Nanobody variants against a rhodanese-like domain-containing protein

The target was a rhodanese-like domain-containing protein from Bacteroidota.

Target sequence: MITEESLRQFGVLIHEVRNVSSDEALALLSDGAVILDVRPLFESEYRRFDVKDVIYAPAEGYEYWVKNLPFDRCLIVADASGLKSRTIASRLLADGFRMVVNLSGGLVDWERRGAPVIVDKSKQLMGSCLCQLKPFYYKKRRE

Starting nanobody, numbered sequentially along the chain: QVQLQESGGGLVQAGGSLRLSCAASGNSDAFKVAGWYRQAPGKEREFVAAILRRDITHYADSVKGRFTISRDNAKNTVYLQMNSLKPEDTAVYYCASLLYDYWGQGTQVTVSS

Predicted starting complex, target first:
């Protein structure tokens, strides 16, 4: 099992937050760690970490979900790029969590390095170009 | 140097209640991050409850809703209120000052069926 001592063998400490690579995160996950995905739910519905143990905890809800985290497991805090997740990791450590690391580079780097990802293309956001979805064309075709 | 002294263990029937206490001496900040752990014979020590800064509390799934951790900073003491006790709660219970990695000697809790 992961301990505070064994965790020090992983990653690099940056501003008192330990940052781990995707390979290190996969090793930690095999030993009982859990990913804490702090992205907005619309992002995680579209593209997710393809691992067994993920907690979806959007960053803005911190005060609601912090009470329900597994205190005795290593938390790998992750977002899209590793930046906001590092802030959340720092906040967890300041609150007294003991086994917290940040996923360096987030989901973007995770996927770039070939780590497993689930994509649900039916949840893809169309953004501002949605107005140019050609509503008349699609509406005429549907009905 | 921090010394931790547990009390309140004992024998209780299933469905009953016990309140454990753990007093710290030598460091008034001992319980800013505090926890209770337990160890049954032949098993590994397991997490029970923790109280963090800002009174954020955490519980193992097996005790959630039945056990309550609290602390009294003026008395430098942390408590574990254990309700609706089950035979599987039988263990030695340890308090911990998690900021400084100090542990108590343990107190036996035995829950008879």
């Amino acid at each position: 099992m992961i301990t505070e001592e064994s965790l020090r063998q992983f990653g690099v400490l940056i501003h008192e937050v330990r940052n781990v690579s995707s390979d290190e995160a996969l090793a930690l996950l095999s030993d009982g760690a859990v990913i804490l995905d702090v992205r907005p739910l619309f992002e995680s519905e579209y593209r997710r970490f393809d691992v067994k143990d993920v907690i979806y905890a959007p960053a803005e809800g911190y005060e609601y979900w912090v009470k329900n985290l597994p205190f005795d497991r290593c938390l790998i805090v992750a977002d899209a790029s590793g930046l906001k997740s590092r802030t959340i990791a720092s906040r967890l450590l300041a609150d007294g969590f003991r086994m917290v690391v940040n996923l360096s580079g987030g989901l973007v780097d995770w996927e770039r390095r070939g780590a497993p990802v689930i994509v649900d293309k039916s949840k893809q956001l169309m953004g501002s170009c949605l107005c140019q979805l050609k509503p008349f064309y699609y509406k005429k075709r549907r009905e | 140097q921090v010394q931790l002294q547990e009390s309140g263990g004992g024998l209780v029937q299933a469905g009953g209640s016990l309140r454990l206490s753990c007093a710290a001496s030598g460091n008034s900040d001992a319980f800013k991050v505090a926890g209770w752990y337990r160890q049954a014979p032949g098993k590994e020590r397991e997490f029970v409850a923790a109280i963090l800064r800002r009174d954020i509390t955490h519980y193992a799934d097996s005790v959630k809703g039945r056990f309550t951790i609290s602390r009294d900073n003026a008395k430098n003491t942390v408590y574990l209120q254990m309700n609706s006790l089950k035979p599987e709660d039988t263990a030695v219970y340890y308090c911990a000052s998690l900021l400084y990695d100090y542990w108590g000697q343990g107190t036996q809790v035995t829950v008879s069926s």

All structures and effects on binding described here were predicted by computation rather than measured in a laboratory.

With the starting design as the baseline, R53S and H58W lowered predicted affinity. In the binder's CDR2, Arg53 had hydrogen-bonded to the backbone of target Ala94 and Asp95. His58 had bonded to the backbone of target Val66 and rested against Lys67, Leu69, Phe71 and Phe97. The variant had no reliable pose, so neither mutation could be singled out, and the starting design remained the current lead.

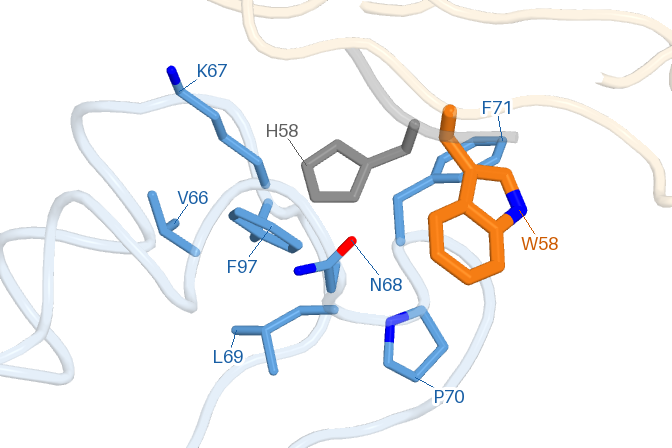
H58W near target Val66, Lys67, Leu69 and Phe71, with the old side chain gray, the new one orange and target residues blue. Dashes in these pictures mark polar contacts in a single prediction; the text follows the consensus of the predictions, so the two can differ.

When the binder took on H58N, its predicted engagement was enhanced. Asn58 hydrogen-bonded to the backbone of target Leu69 instead of Val66 and kept Phe71, while giving up the histidine's other packing. Binder Leu52 also lost touch with target Asp95. The small amide may have fitted the loop backbone well enough to offset these losses. This variant became the current lead.

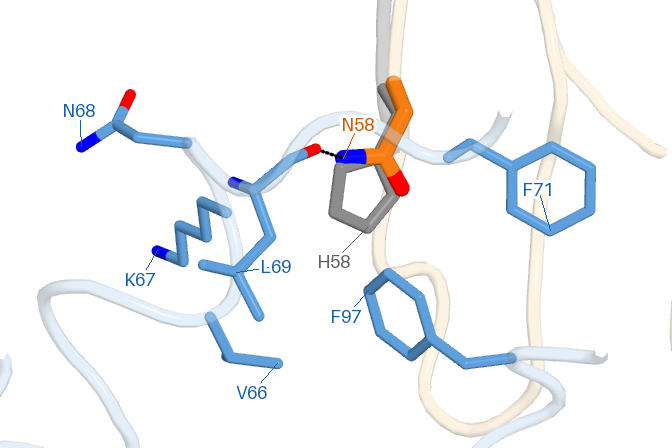
H58N beside target Val66, Leu69 and Phe71.

The binder was next modified through F31L and R53V, and its predicted affinity fell sharply. Phe31 in CDR1 had made no consistent target contact, whereas Arg53 had held the end of the target helix at Ala94 and Asp95. No credible pose emerged. Replacing arginine with a short, branched side chain was the likelier cause, although an effect of Leu31 on CDR1's shape remained possible.

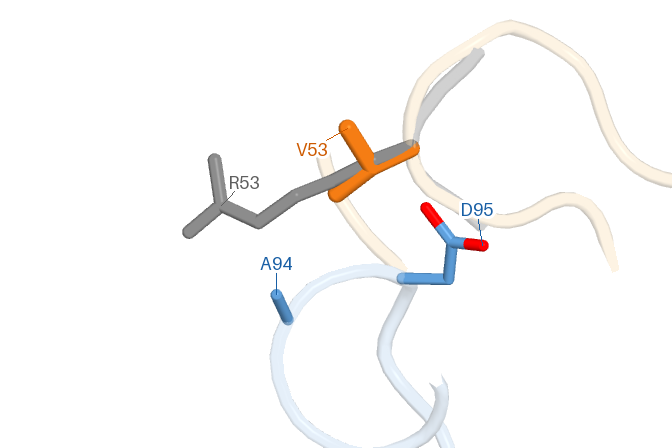
R53V beside target Ala94 and Asp95.

Taken together, L52G and N58D appeared to strongly disfavor binding in the model. Leu52 had covered target Phe71, Gly96 and Phe97, and glycine removed that nonpolar side chain. Aspartate put a negative charge where Asn58 had met the Leu69 backbone, and it could not donate a hydrogen bond as the amide could. Either might explain why the pose became uncertain.

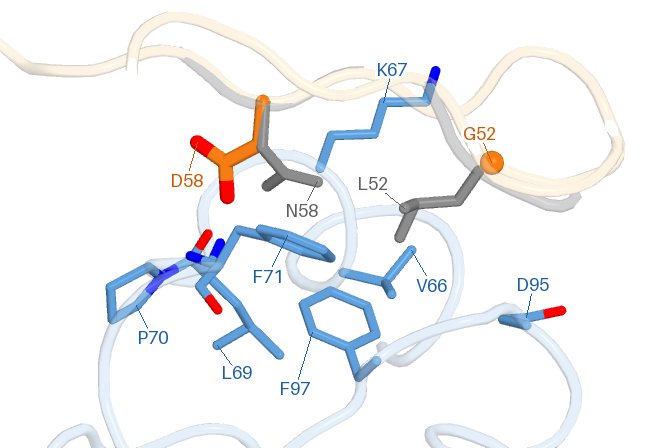
N58D and L52G laid onto the earlier design's pose, near target Leu69, Phe71 and Phe97.

Relative to the current lead, I56Y and T57S reduced predicted affinity. In CDR2, Ile56 had lain against target Val66 and Asp95, while Tyr56 met Val66 and Lys67. Thr57 had only grazed Lys67, and Ser57 made no lasting contact. The ring may have fitted less well than isoleucine, but these modest shifts did not clearly explain the result.

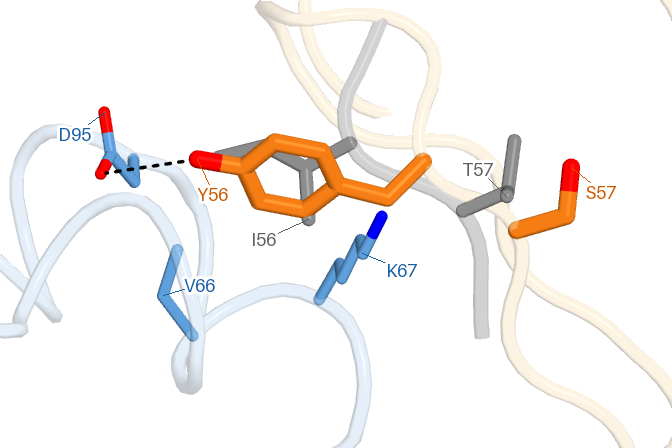
I56Y and T57S near target Val66, Lys67 and Asp95.

With V33I and R54S, the binder's engagement was expected to be severely impaired. Val33 in CDR1 had sat against target Gly96, where an extra carbon might have crowded a close approach. Serine removed the salt bridges from CDR2's Arg54 to target Glu63 and Asp95. The model found no dependable pose, and the two effects could not be separated.

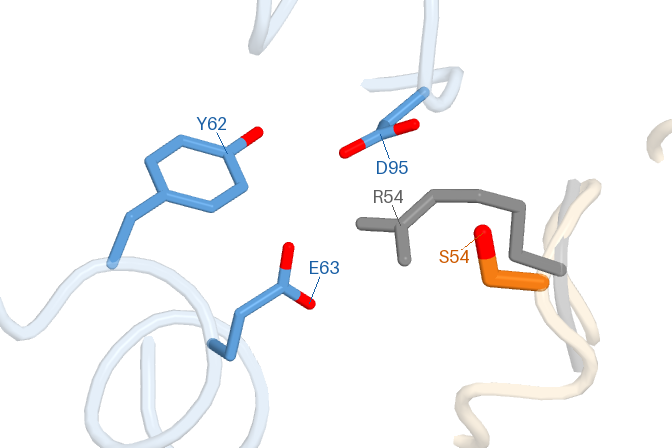
R54S near target Tyr62, Glu63 and Asp95.

Another variant introduced I56V and L99F, and predicted affinity dropped steeply. Valine shortened the side chain that had reached target Val66 and Asp95, while phenylalanine enlarged a CDR3 residue that had only brushed target Arg98. No convincing pose remained, and the earlier contacts did not account for so large a decline.

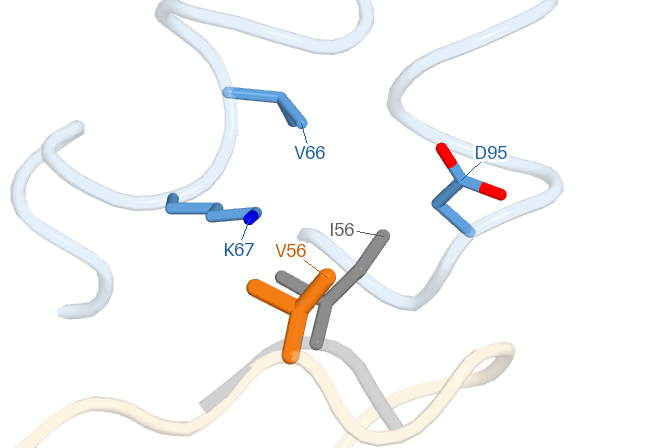
I56V near target Val66, Lys67 and Asp95.

As a pair, R53M and I56L were predicted to disfavor binding heavily, and no reliable pose was found. Methionine kept much of Arg53's length but lacked its charged, hydrogen-bonding tip beside target Ala94 and Asp95. Leucine moved the branch point of the side chain lying against target Val66. Every variant that replaced Arg53 had now done worse, though always with a second mutation present.

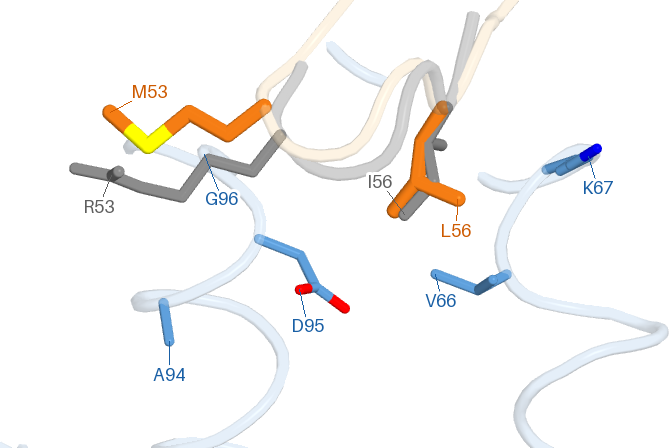
I56L and R53M near target Val66, Ala94 and Asp95.

Against the current lead, L52P greatly lowered predicted affinity. Leucine's contacts with target Phe71, Gly96 and Phe97 gave way to an uncertain pose. Proline has less reach and constrains the backbone, so it may have both uncovered this patch and distorted CDR2 next to Arg53.

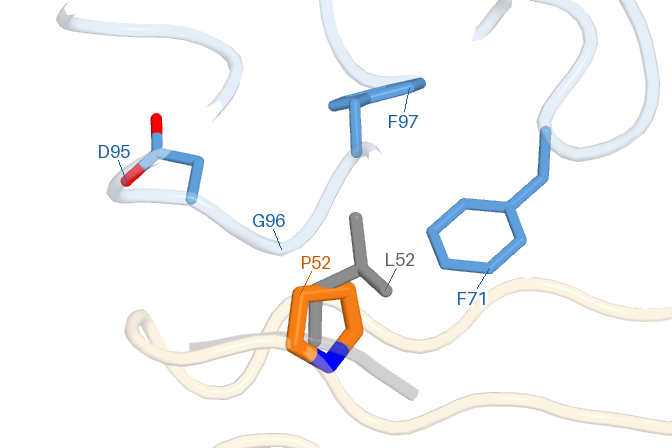
L52P beside target Phe71, Gly96 and Phe97.

Once the binder carried A50M, its modelled engagement was badly impaired. Ala50 in CDR2 had sat directly against target Phe71, and the variant could not be placed with confidence. Methionine probably filled space that the target's ring needed.

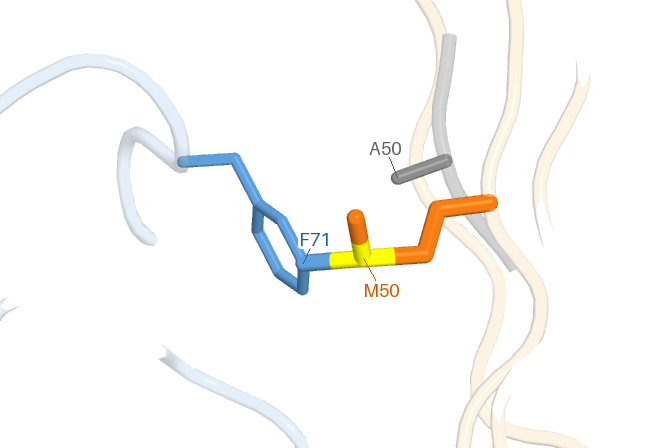
A50M beside target Phe71.

Through L52I and R54V, the binder's predicted affinity fell a long way. Isoleucine kept leucine's size and nonpolar character at the target's Phe71 and Phe97 patch. Valine was the more drastic change, replacing Arg54's salt bridges with a nonpolar group near target Glu63 and Asp95. Without a trustworthy pose, its role remained a suspicion.

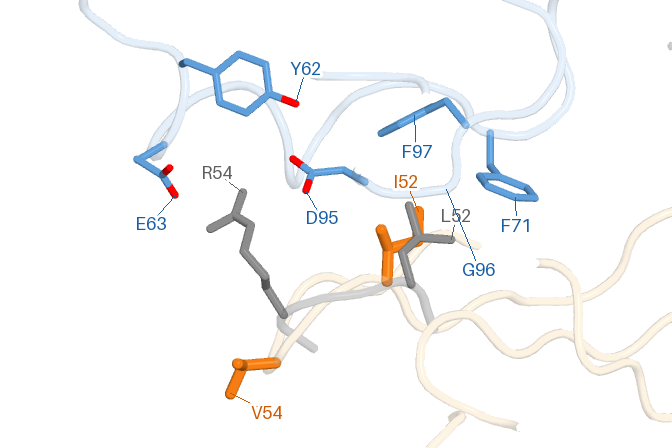
L52I and R54V near target Glu63, Phe71, Asp95 and Phe97.

In combination, L52I and L99W appeared to favor binding in the prediction. Ile52 kept target Phe71, Gly96 and Phe97 and added Asp95. Trp99 lightly touched target Leu93, Gly96 and Arg98, where leucine had brushed only Arg98. Binder Asn58 gained a hydrogen bond to the Phe71 backbone, while Ile56 lost Asp95. Neither mutation could claim the gain alone, but tolerance of Ile52 pointed toward R54V as the previous variant's problem. Both were carried into the current lead.

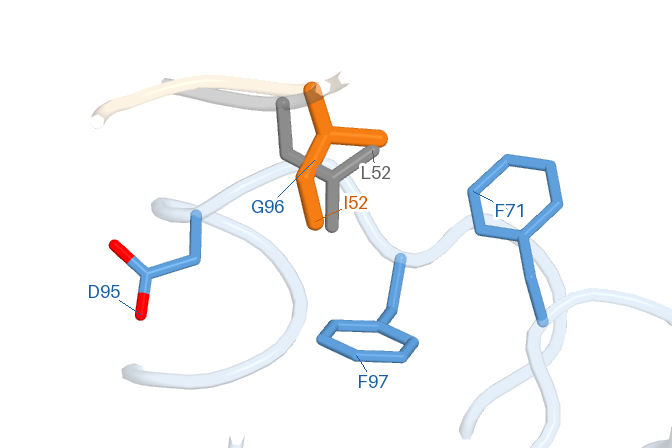
L52I beside target Phe71, Asp95, Gly96 and Phe97.

With that design as the baseline, I52V and R54H lowered predicted affinity substantially, leaving no credible pose. Valine trimmed a carbon from Ile52, possibly loosening its fit against target Phe71 and Phe97. Histidine, shorter than arginine and mostly neutral, was unlikely to keep the salt bridges to target Glu63 and Asp95.

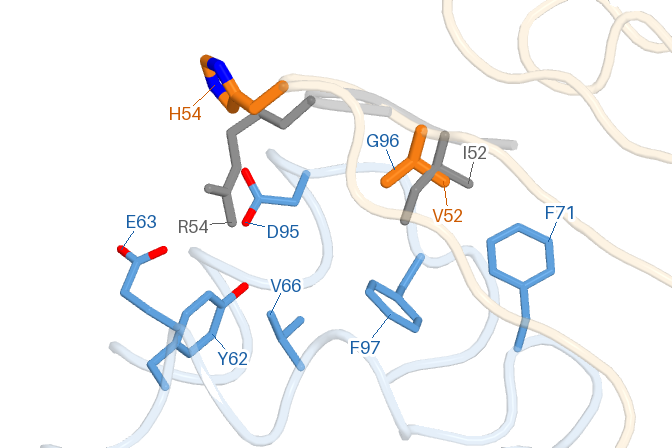
I52V and R54H near target Glu63, Phe71, Asp95 and Phe97.

When the binder took on R54H and N58F, its predicted engagement was greatly enhanced. His54 lost both salt bridges and only skimmed target Asp95. Phe58 exchanged asparagine's bonds to the Leu69 and Phe71 backbone for packing against target Lys67, Phe71 and Phe97. Binder Trp99 settled onto target Ala94 and Gly96, while Ile56 left Val66. Better aromatic packing plausibly outweighed the lost polar contacts, though Phe58 was not tested alone. The salt bridges were evidently dispensable here, suggesting that the previous decline came from Val52 or from losing Arg54 without compensation. This variant became the current lead.

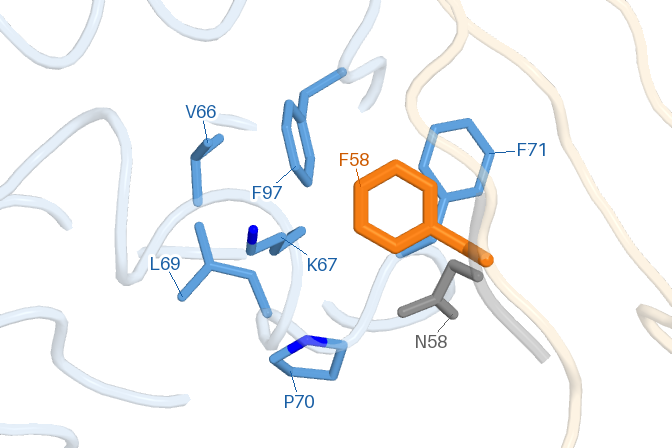
N58F near target Lys67, Phe71 and Phe97.

The binder was again modified through A50M, and its predicted affinity fell sharply. Alanine's contact with target Phe71 once more gave way to an unreliable pose. The same result in two backgrounds supported the inference that this position had little spare room.

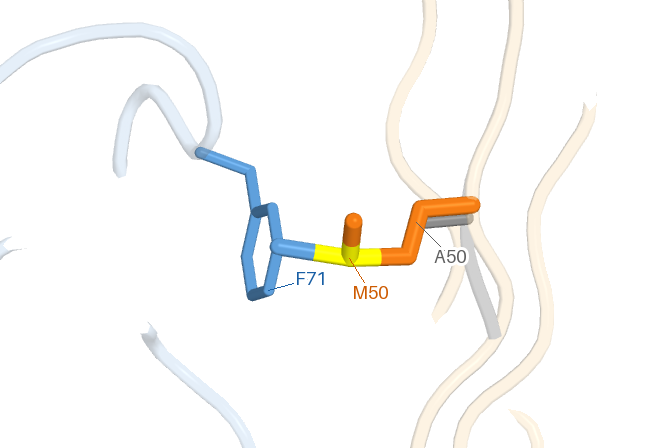
A50M next to target Phe71.

The best design overall carried L52I, R54H, H58F (by way of asparagine) and L99W. It had a confidently modelled interface and was predicted to bind far better than the starting design.

Final sequence: QVQLQESGGGLVQAGGSLRLSCAASGNSDAFKVAGWYRQAPGKEREFVAAIIRHDITFYADSVKGRFTISRDNAKNTVYLQMNSLKPEDTAVYYCASLWYDYWGQGTQVTVSS

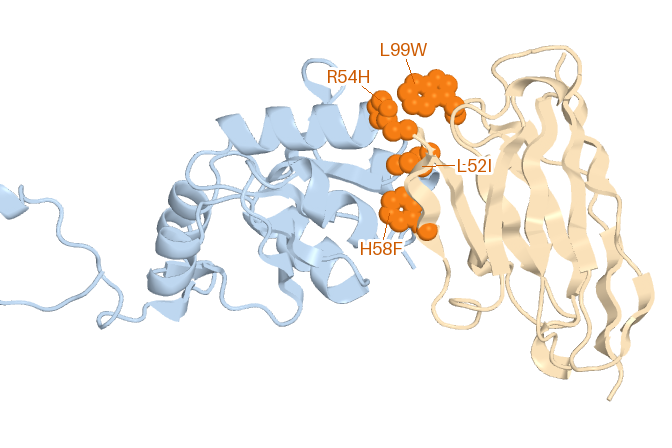
The whole final complex, with the target pale blue, the binder pale orange and side chains that differ from the start as orange spheres.

Overall, the predictions favored a close, largely nonpolar fit around target Phe71, supplied by framework Phe47, CDR2's Ala50, Ile52 and Phe58, and CDR3's Leu98. Position 50 appeared to need a small side chain, and position 52 a leucine or isoleucine that also covered target Gly96 and Phe97. At position 58, asparagine improved on histidine, but the best design used phenylalanine. Binder Arg53 held the backbone of target Ala94 and Asp95, Val33 and Trp99 met Gly96, and Ile56 rested against Lys67.

The clearest mutations to avoid were methionine at 50 and proline at 52. With less certainty, because they were tested only in pairs, the predictions also argued against shrinking residue 52, replacing Arg53 or Ile56, and placing tryptophan or aspartate at 58. They favored giving up Arg54's salt bridges only where His54 was accompanied by Phe58.